Researcher: The target is a tetratricopeptide repeat protein from Escherichia coli: MAALPKNIGYFRYTAIGIPIDVEAYKDACLYKGNFNLKVEAARALLREHPSEKNAQKALKAIEMALNEGAKDRTDWAAAAFRIKGEANDLLGNFSDALDAYEKALSFNPKIGVQRRVNALRKKLQRLK

The starting binder is a nanobody: EVQLVESGGGLVQAGGSLRLSCVASGITVDDQSLAWYRQPPGNERDWVATITDVLQEYADSVKGRFTVSRDNAKNTLYLQMNSLEPEDTATYYCWDLYERIWGQGTLVTVSS

Structure prediction before any mutation:
């Protein structure tokens, strides 16, 4: 077993036996990670590899994490819903993005999506 | 039409500093999620930094050395790069999450 890589960032704090291949580890966290690992893996995926395919993959991981529920942690719930909103935004699912961002704000008003919520409200109101 | 135009790239010696600019048109930078990416020669495009309304996020490889910011009056996104290393050599791109557009890129070369 090769030594743990020094510079895998967040993921080096969360696991014993982190694989040498950081990308394989992040991918495994999408499916097998706990709540926090799934949220951070989904965030990393959207940041590092923005695409519609990866937005769908991140969204699936976030929904799994929310169903498994560390619902006692308001700060982690806000992060999860922000990432859900960003994934839906990338997919063009603007109503779903708005709903997710509003939930993120309900858990943490300072999560940093208020301006996007305002823009999405205007956008969706014009479609009525 | 939404456009992002990067500038400020060039040749710099290791340990040096450089500031990149991304000028936006067709949008206002203050209500966007904007990011910097870089593509080292012969490699895939890597995420560098993202700025939203109130948050800045950084790749681990640049934390403490790079700072992302924006100037709303100039409709410009900045990347301040300090303590540059040869591994920072890449073409740097600006990205807008909501519009899903890339800039054309600006080349940064860091020599020993």
């Amino acid at each position: 077993m090769a030594a743990l890589p020094k510079n895998i960032g967040y993921f080096r704090y969360t696991a014993i036996g982190i694989p040498i291949d950081v990308e394989a580890y992040k991918d495994a966290c999408l499916y097998k990670g706990n709540f926090n690992l799934k949220v951070e893996a989904a965030r990393a995926l959207l940041r590092e590899h923005p695409s519609e395919k990866n937005a769908q993959k991140a969204l699936k991981a976030i929904e799994m994490a929310l169903n498994e529920g560390a619902k006692d942690r308001t700060d982690w719930a806000a992060a999860a819903f922000r990432i859900k909103g960003e994934a839906n935004d990338l997919l063009g699912n603007f109503s779903d993005a708005l709903d997710a961002y509003e939930k993120a704000l309900s858990f943490n008003p300072k999560i940093g999506v208020q301006r996007r919520v305002n823009a999405l409200r205007k956008k969706l109101q014009r479609l009525k | 039409e939404v456009q992002l135009v990067e500038s400020g790239g060039g040749l710099v010696q290791a340990g040096g500093s450089l500031r990149l600019s991304c000028v936006a048109s067709g949008i206002t930078v203050d209500d966007q999620s904007l990011a910097w990416y870089r593509q080292p020669p012969g490699n895939e495009r890597d995420w560098v930094a993202t700025i939203t309304d109130v948050l800045q996020e950084y790749a681990d490889s640049v934390k403490g050395r790079f700072t992302v910011s924006r100037d709303n009056a100039k409709n410009t996104l900045y990347l301040q790069m300090n303590s540059l290393e040869p591994e920072d050599t890449a073409t740097y791109y600006c990205w807008d999450l909501y519009e899903r557009i890339w800039g054309q890129g600006t080349l940064v070369t860091v020599s020993s």

What does the site look like?

Modeller: It is largely helical and rich in arginine. Target Arg43, Arg47 and Arg82 form a positive cluster facing the binder's CDR2 loop, with binder framework residues Tyr37 and Trp47 also against Arg47. Target Arg115 meets CDR1, while CDR3 covers target Pro50, Asp89, Leu90 and Arg116. Numbering runs sequentially along each chain, without an antibody scheme. All structures and effects on binding here come from predicted complexes and their scoring, not from measurement.

Researcher: Each round mutates the template, meaning the best binder so far. The first is Asp31Trp in CDR1, where the aspartate rests against target Arg115. What happens?

Modeller: Predicted binding is greatly reduced, and the binder has no reliable placement. A small acid probably suits the positive arginine better than a bulky, neutral ring does.

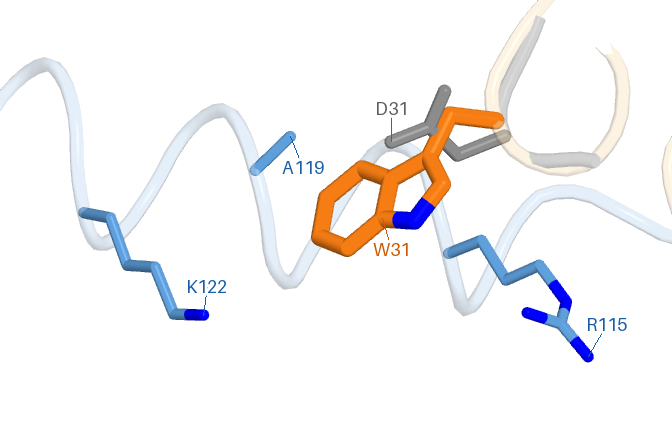
Asp31Trp overlaid on the template's pose, with the old side chain gray, the new one orange, and target Arg115, Ala119 and Lys122 blue. These views use one predicted model apiece and draw its polar contacts as dashes; the discussion ignores those that don't recur across predictions.

Researcher: Binder Glu57 in CDR2 forms salt bridges with target Arg43, Arg47 and Arg82. What does Glu57Asp do?

Modeller: It scores far below the template, with no trustworthy contacts to read. Aspartate keeps the charge but is one carbon shorter, so reach may matter in this cluster.

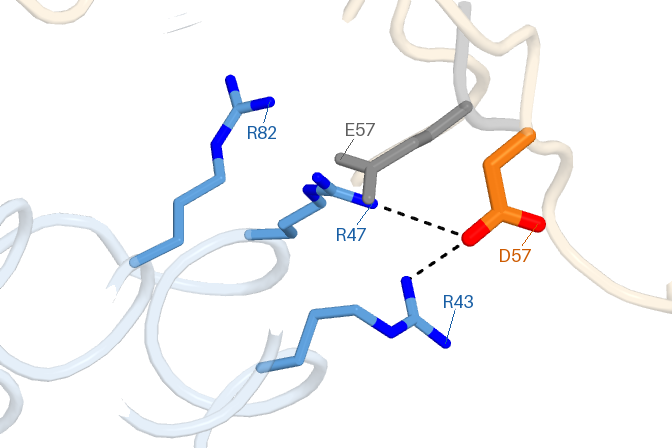
Glu57Asp beside target Arg43, Arg47 and Arg82.

Researcher: And Asp30Tyr with Glu57Trp? Binder Asp30 in CDR1 pairs with target Arg115, and Glu57 with the arginine cluster.

Modeller: Together they are predicted to be very harmful, and the docking becomes uncertain. Removing two acids that face arginines is a plausible cause, though their shares cannot be separated.

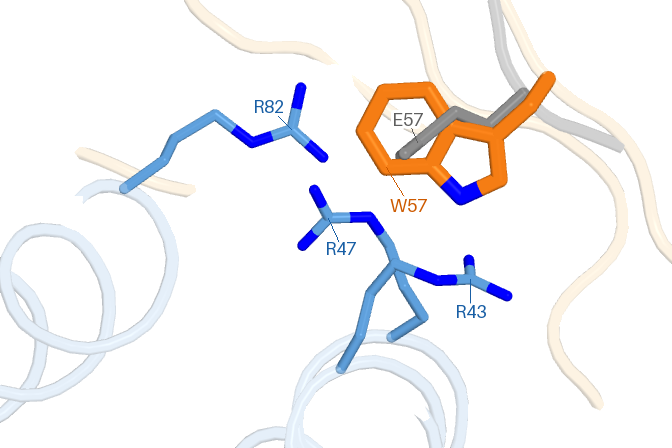
Glu57Trp superimposed on the template near target Arg43, Arg47 and Arg82.

Researcher: In CDR3, Trp95 lies against target Pro50 and Leu90. How does Trp95Tyr fare?

Modeller: It is far inferior by the score, and no convincing complex emerges. Tyrosine is still aromatic, but its smaller, more polar side chain may cover these nonpolar residues less well.

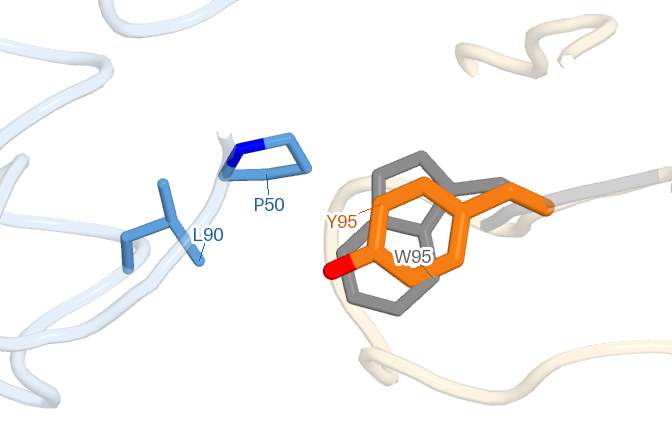
Trp95Tyr in the template's pose, with target Pro50 and Leu90.

Researcher: What about Thr52Val in CDR2? The threonine only grazes target Gly112.

Modeller: Predicted binding is improved, so Val52 joins the template. It brushes target Arg82 and Gly112. Valine replaces a hydroxyl with a methyl at nearly the same size, which might suit a partly buried spot, but such faint contacts do not explain the gain.

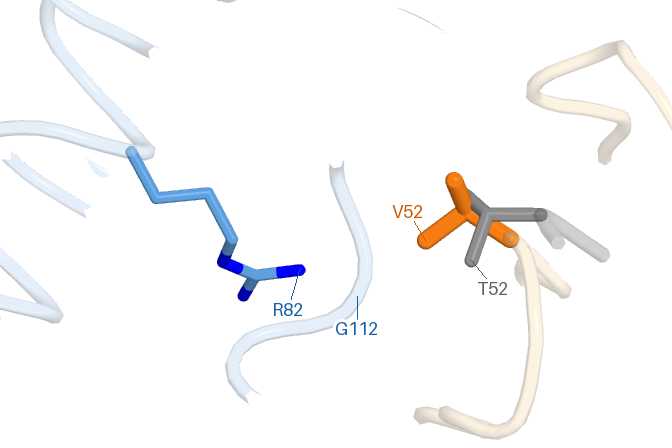
Thr52Val near target Arg82 and Gly112.

Researcher: On this template, CDR3's Leu97 touches target Glu86 and Leu90, and its neighbour Tyr98 touches target Asp89 and Arg116. What follows from Leu97Trp plus Tyr98Leu?

Modeller: The pair scores far below the template and cannot be placed with confidence. Crowding at 97, loss of the ring at 98, or both could be responsible.

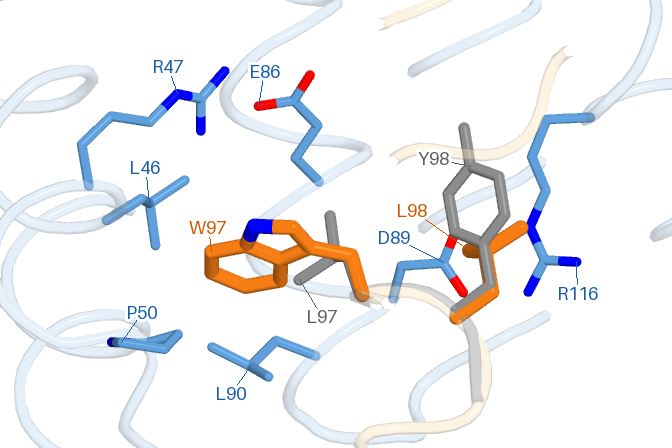
Leu97Trp and Tyr98Leu overlaid on the template among target Pro50, Glu86, Asp89, Leu90 and Arg116.

Researcher: Take Asp30Glu with Glu57Ser. The original acids bridge to target Arg115 and the arginine cluster, respectively.

Modeller: Predicted binding is sharply reduced, leaving the arrangement unclear. Serine has neither the charge nor the reach of glutamate, which would fit the earlier results at 57, but this round isolates neither mutation.

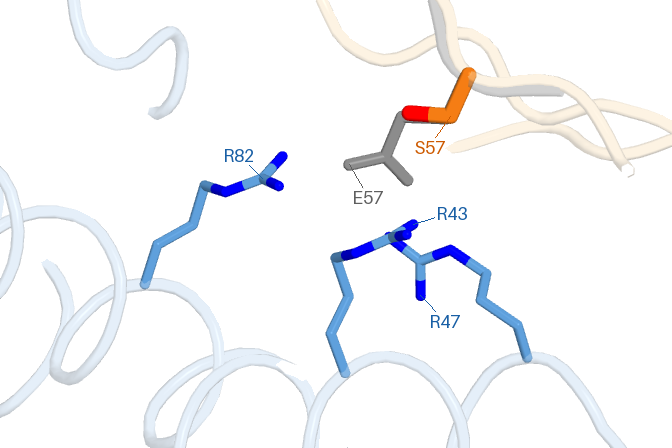
Glu57Ser set on the template's pose beside target Arg43, Arg47 and Arg82.

Researcher: Suppose Asp31Trp accompanies Arg100Met. Binder Asp31 now forms a salt bridge with target Arg115, while Arg100 in CDR3 leans on target Leu90 and hydrogen-bonds to its backbone.

Modeller: That variant is much inferior by the score and has no dependable pose. Asp31Trp alone is predicted to harm the starting design and may suffice here, so methionine's effect is unknown, although its side chain cannot donate that hydrogen bond.

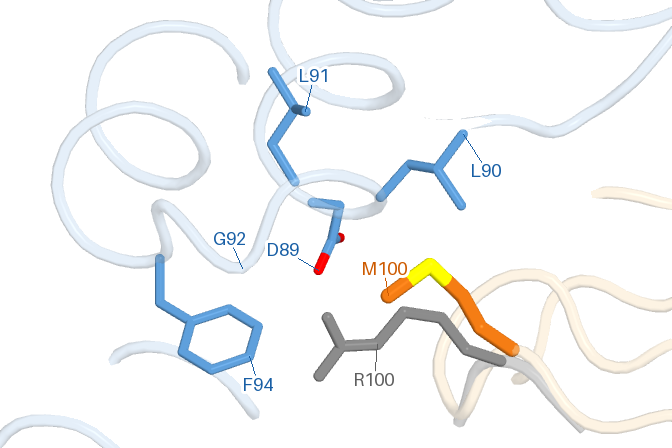
Arg100Met superimposed on the template near target Asp89, Leu90, Leu91 and Phe94.

Researcher: How about Trp95Ile with Leu97Lys? In the template, the tryptophan meets target Pro50, and the leucine meets target Glu86 and Leu90.

Modeller: The combination is predicted to be strongly harmful. Its contacts are unresolved. Lysine could in principle pair with target Glu86, but shrinking one nonpolar side chain and charging another probably costs too much packing.

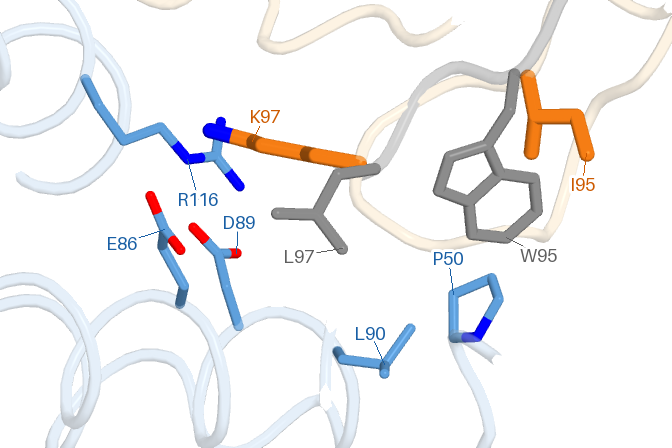
Trp95Ile and Leu97Lys in the template's pose, with target Pro50, Glu86 and Leu90.

Researcher: Next, Glu57Asp comes with Tyr98Phe. The glutamate engages the target's arginine cluster, and the tyrosine sits on target Asp89 and Arg116.

Modeller: This scores far below the template, without a credible docking. Glu57Asp could account for that by itself, so the round cannot tell us whether the tyrosine's hydroxyl matters.

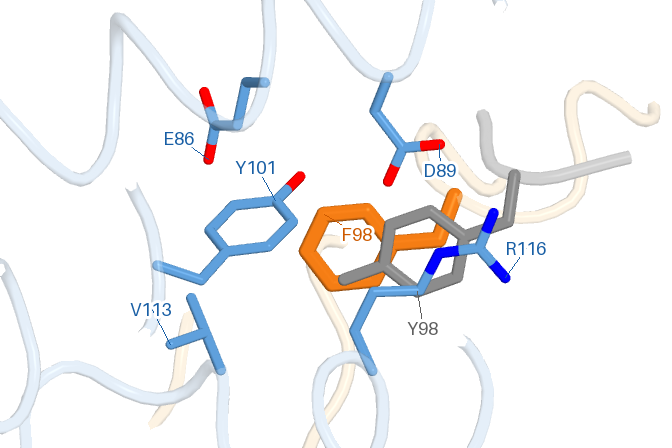
Tyr98Phe with target Glu86, Asp89, Tyr101 and Arg116.

Researcher: What does Tyr98Arg do alone, at that same contact with target Asp89 and Arg116?

Modeller: Predicted binding is greatly reduced, and the binder's position is uncertain. Arginine might complement target Asp89, but it would also bring positive charge near target Arg116 and give up the ring's packing.

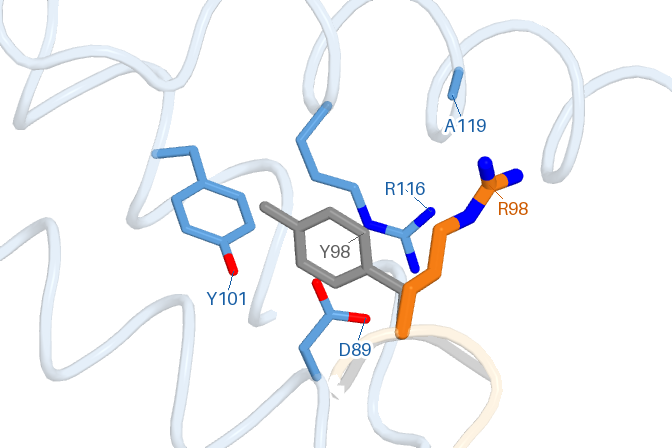
Tyr98Arg overlaid on the template beside target Asp89, Tyr101 and Arg116.

Researcher: And the opposite charge, Tyr98Glu, in place of the ring on target Asp89 and Arg116?

Modeller: By the score it is also far inferior, with no settled pose. Neither charge substitutes for tyrosine, which suggests that this mixed-charge patch prefers a broad, neutral surface.

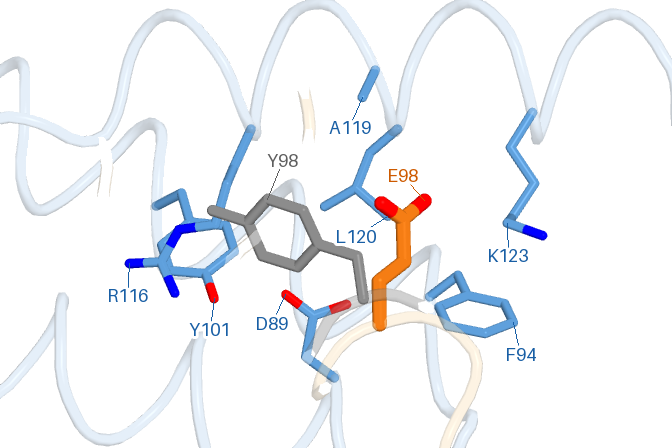
Tyr98Glu among target Asp89, Tyr101, Arg116 and Lys123.

Researcher: Consider Tyr98Gln with Arg100Asn. The tyrosine covers target Asp89 and Arg116, and the binder's arginine hydrogen-bonds to target Leu90.

Modeller: These are predicted to be very harmful together, and the interface cannot be read reliably. Glutamine is neutral but has no ring, and asparagine may be too short to reach the target backbone. Either could contribute.

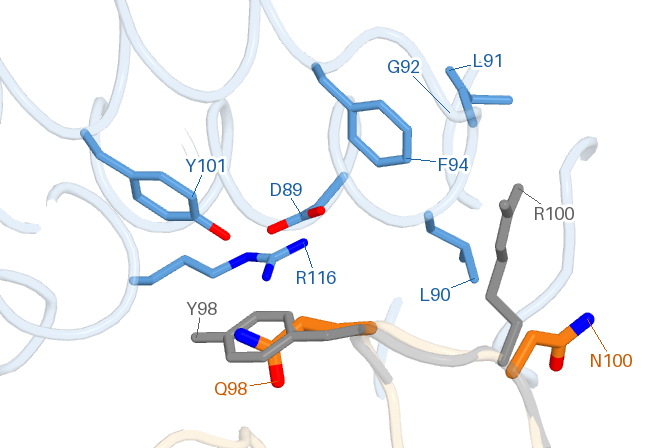
Tyr98Gln and Arg100Asn set on the template's pose near target Asp89, Leu90 and Arg116.

Researcher: What of Val52Leu with Leu97Asp? The valine lightly touches target Arg82 and Gly112, and binder Leu97 rests on target Glu86 and Leu90.

Modeller: The variant scores far below the template and finds no clear placement. Aspartate may be repelled by target Glu86 while offering little to Leu90, though the extra bulk at binder position 52 could also matter.

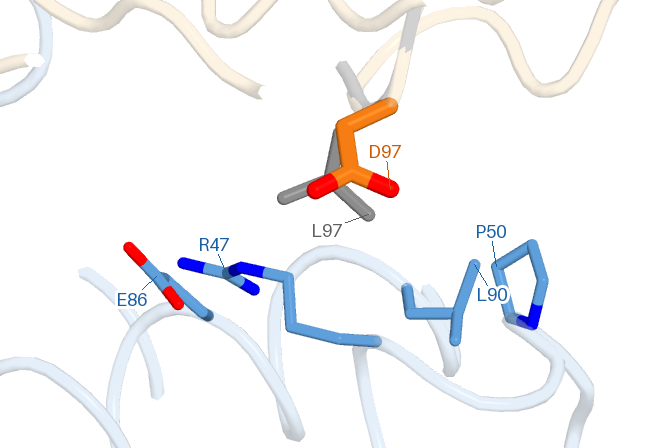
Leu97Asp superimposed on the template, with target Arg47, Pro50, Glu86 and Leu90.

Researcher: Asp30Thr and Tyr98Asp change a salt bridge to target Arg115 and the packing on target Asp89 and Arg116. What is the result?

Modeller: Predicted binding is heavily reduced, with no reliable geometry. That fits the other losses of the ring at 98, but the missing charge at 30 may add to it.

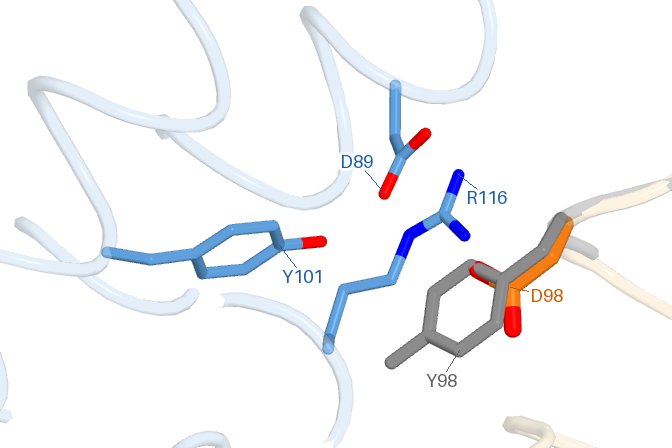
Tyr98Asp in the template's pose beside target Asp89, Tyr101 and Arg116.

Researcher: Binder Asp53 in CDR2 sits against Gly112 in a target loop. How does Asp53Asn compare?

Modeller: It is far inferior by the score, and its docking is doubtful. The glycine contact does not explain this. Since asparagine is about the same size, the negative charge may be what counts near target Arg115.

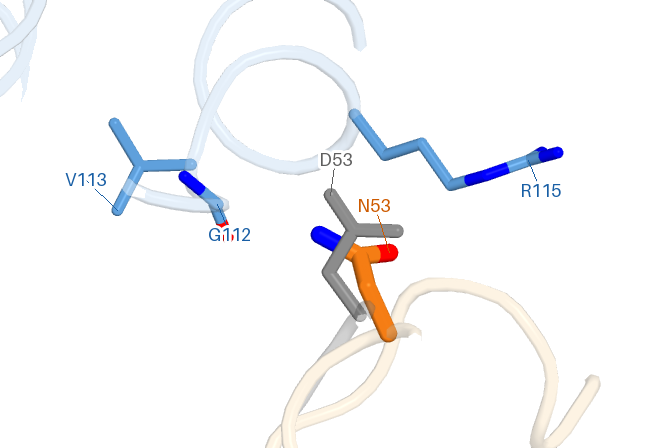
Asp53Asn overlaid on the template near target Gly112, Val113 and Arg115.

Researcher: What about Leu97Tyr alone, replacing the leucine on target Glu86 and Leu90?

Modeller: It scores below the template. The tyrosine touches target Pro50 instead of those two residues, and binder Trp102 loses its own contact with that proline. The larger ring seems to shift the packing at a neighbour's expense.

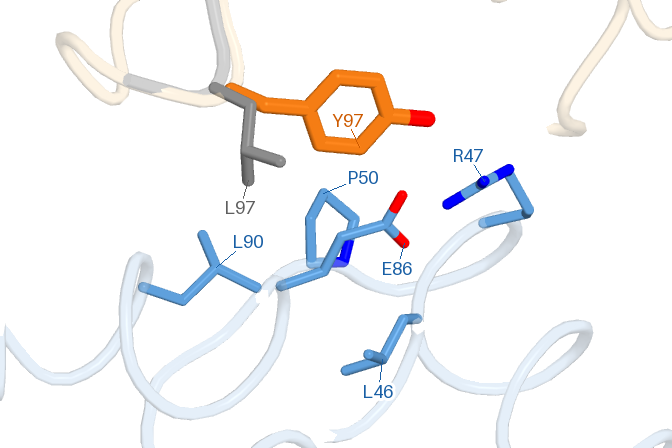
Leu97Tyr among target Leu46, Arg47, Pro50, Glu86 and Leu90.

Researcher: Now Asp30Glu comes with Gln56Thr. The aspartate packs and pairs with target Arg115, while the glutamine in CDR2 has no consistent target contact.

Modeller: The pair is predicted to be helpful, and both mutations enter the template. Binder Glu30 keeps the packing and salt bridge with target Arg115, and binder Thr56 makes no steady contact either. The longer acid may reach more comfortably, or threonine may support the local backbone, but neither can take the credit alone. The result does suggest that Glu57Ser drives the loss in its earlier pairing with Asp30Glu.

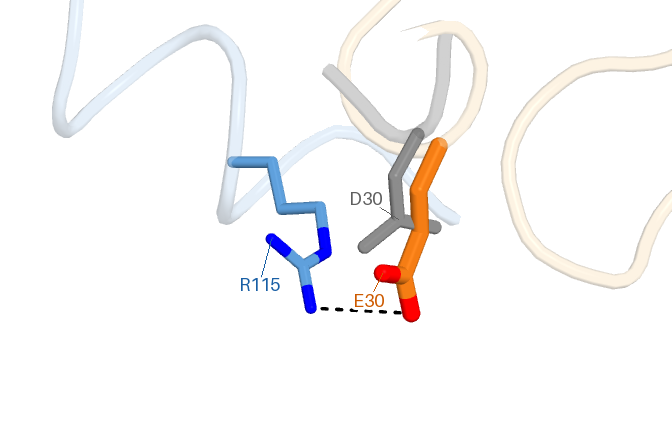
Asp30Glu beside target Arg115.

Researcher: On that template, what does Arg100Asn do? The arginine lies against target Leu90 and hydrogen-bonds to its backbone.

Modeller: Predicted binding is greatly reduced, and no dependable complex appears. Arginine's long chain probably supplies packing while carrying a hydrogen-bond donor farther than asparagine can.

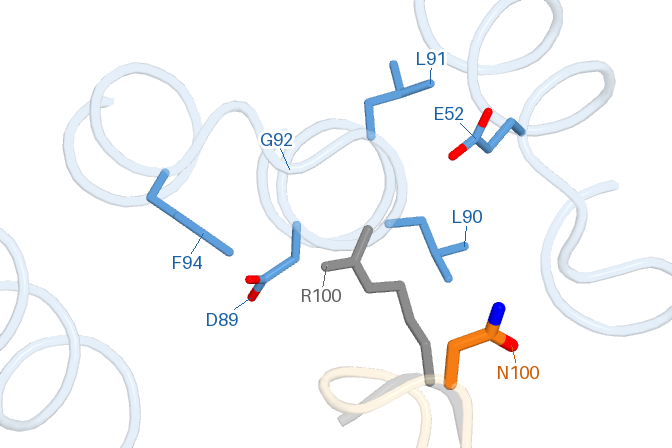
Arg100Asn set on the template's pose near target Asp89, Leu90, Leu91 and Gly92.

Researcher: Which design ranks highest overall?

Modeller: The one carrying Asp30Glu, Thr52Val and Gln56Thr: EVQLVESGGGLVQAGGSLRLSCVASGITVEDQSLAWYRQPPGNERDWVATIVDVLTEYADSVKGRFTVSRDNAKNTLYLQMNSLEPEDTATYYCWDLYERIWGQGTLVTVSS

It scores far above the starting design. Its predicted interface is moderately confident, and whether it really binds is unknown.

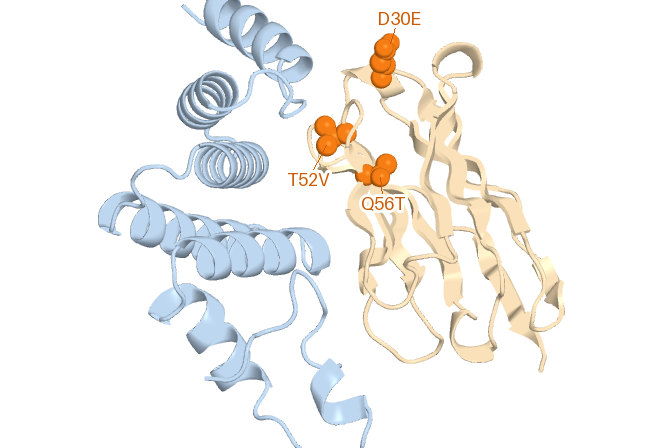
The final complex, with the target pale blue, the binder pale orange, and side chains that differ from the start as orange spheres.

Researcher: So what does this target want from a binder?

Modeller: The predictions favor acids facing its arginines. On the binder, that means glutamate at 57, long enough to reach target Arg43 and Arg47, acids at 30 and 31 for target Arg115, and aspartate at 53 beside target Gly112. Valine is preferred to threonine at 52.

In CDR3 they favor closely fitted packing: tryptophan at 95 on target Pro50 and Leu90, leucine at 97 on target Glu86 and Leu90, tyrosine at 98 across target Asp89 and Arg116, and arginine at 100 reaching the backbone of target Leu90. The modelled framework adds Tyr37 and Trp47 at target Arg47, Trp102 on target Pro50, and a salt bridge from Asp60 to target Arg12, although no mutation tests these.

The predictions argue against removing the acids, putting a charge at 98, or enlarging 97. Charge at 97 also looks unfavorable, though it appears only alongside other mutations. Even chemically similar replacements deserve caution, since Glu57Asp, Asp53Asn and Trp95Tyr are each predicted to be very harmful.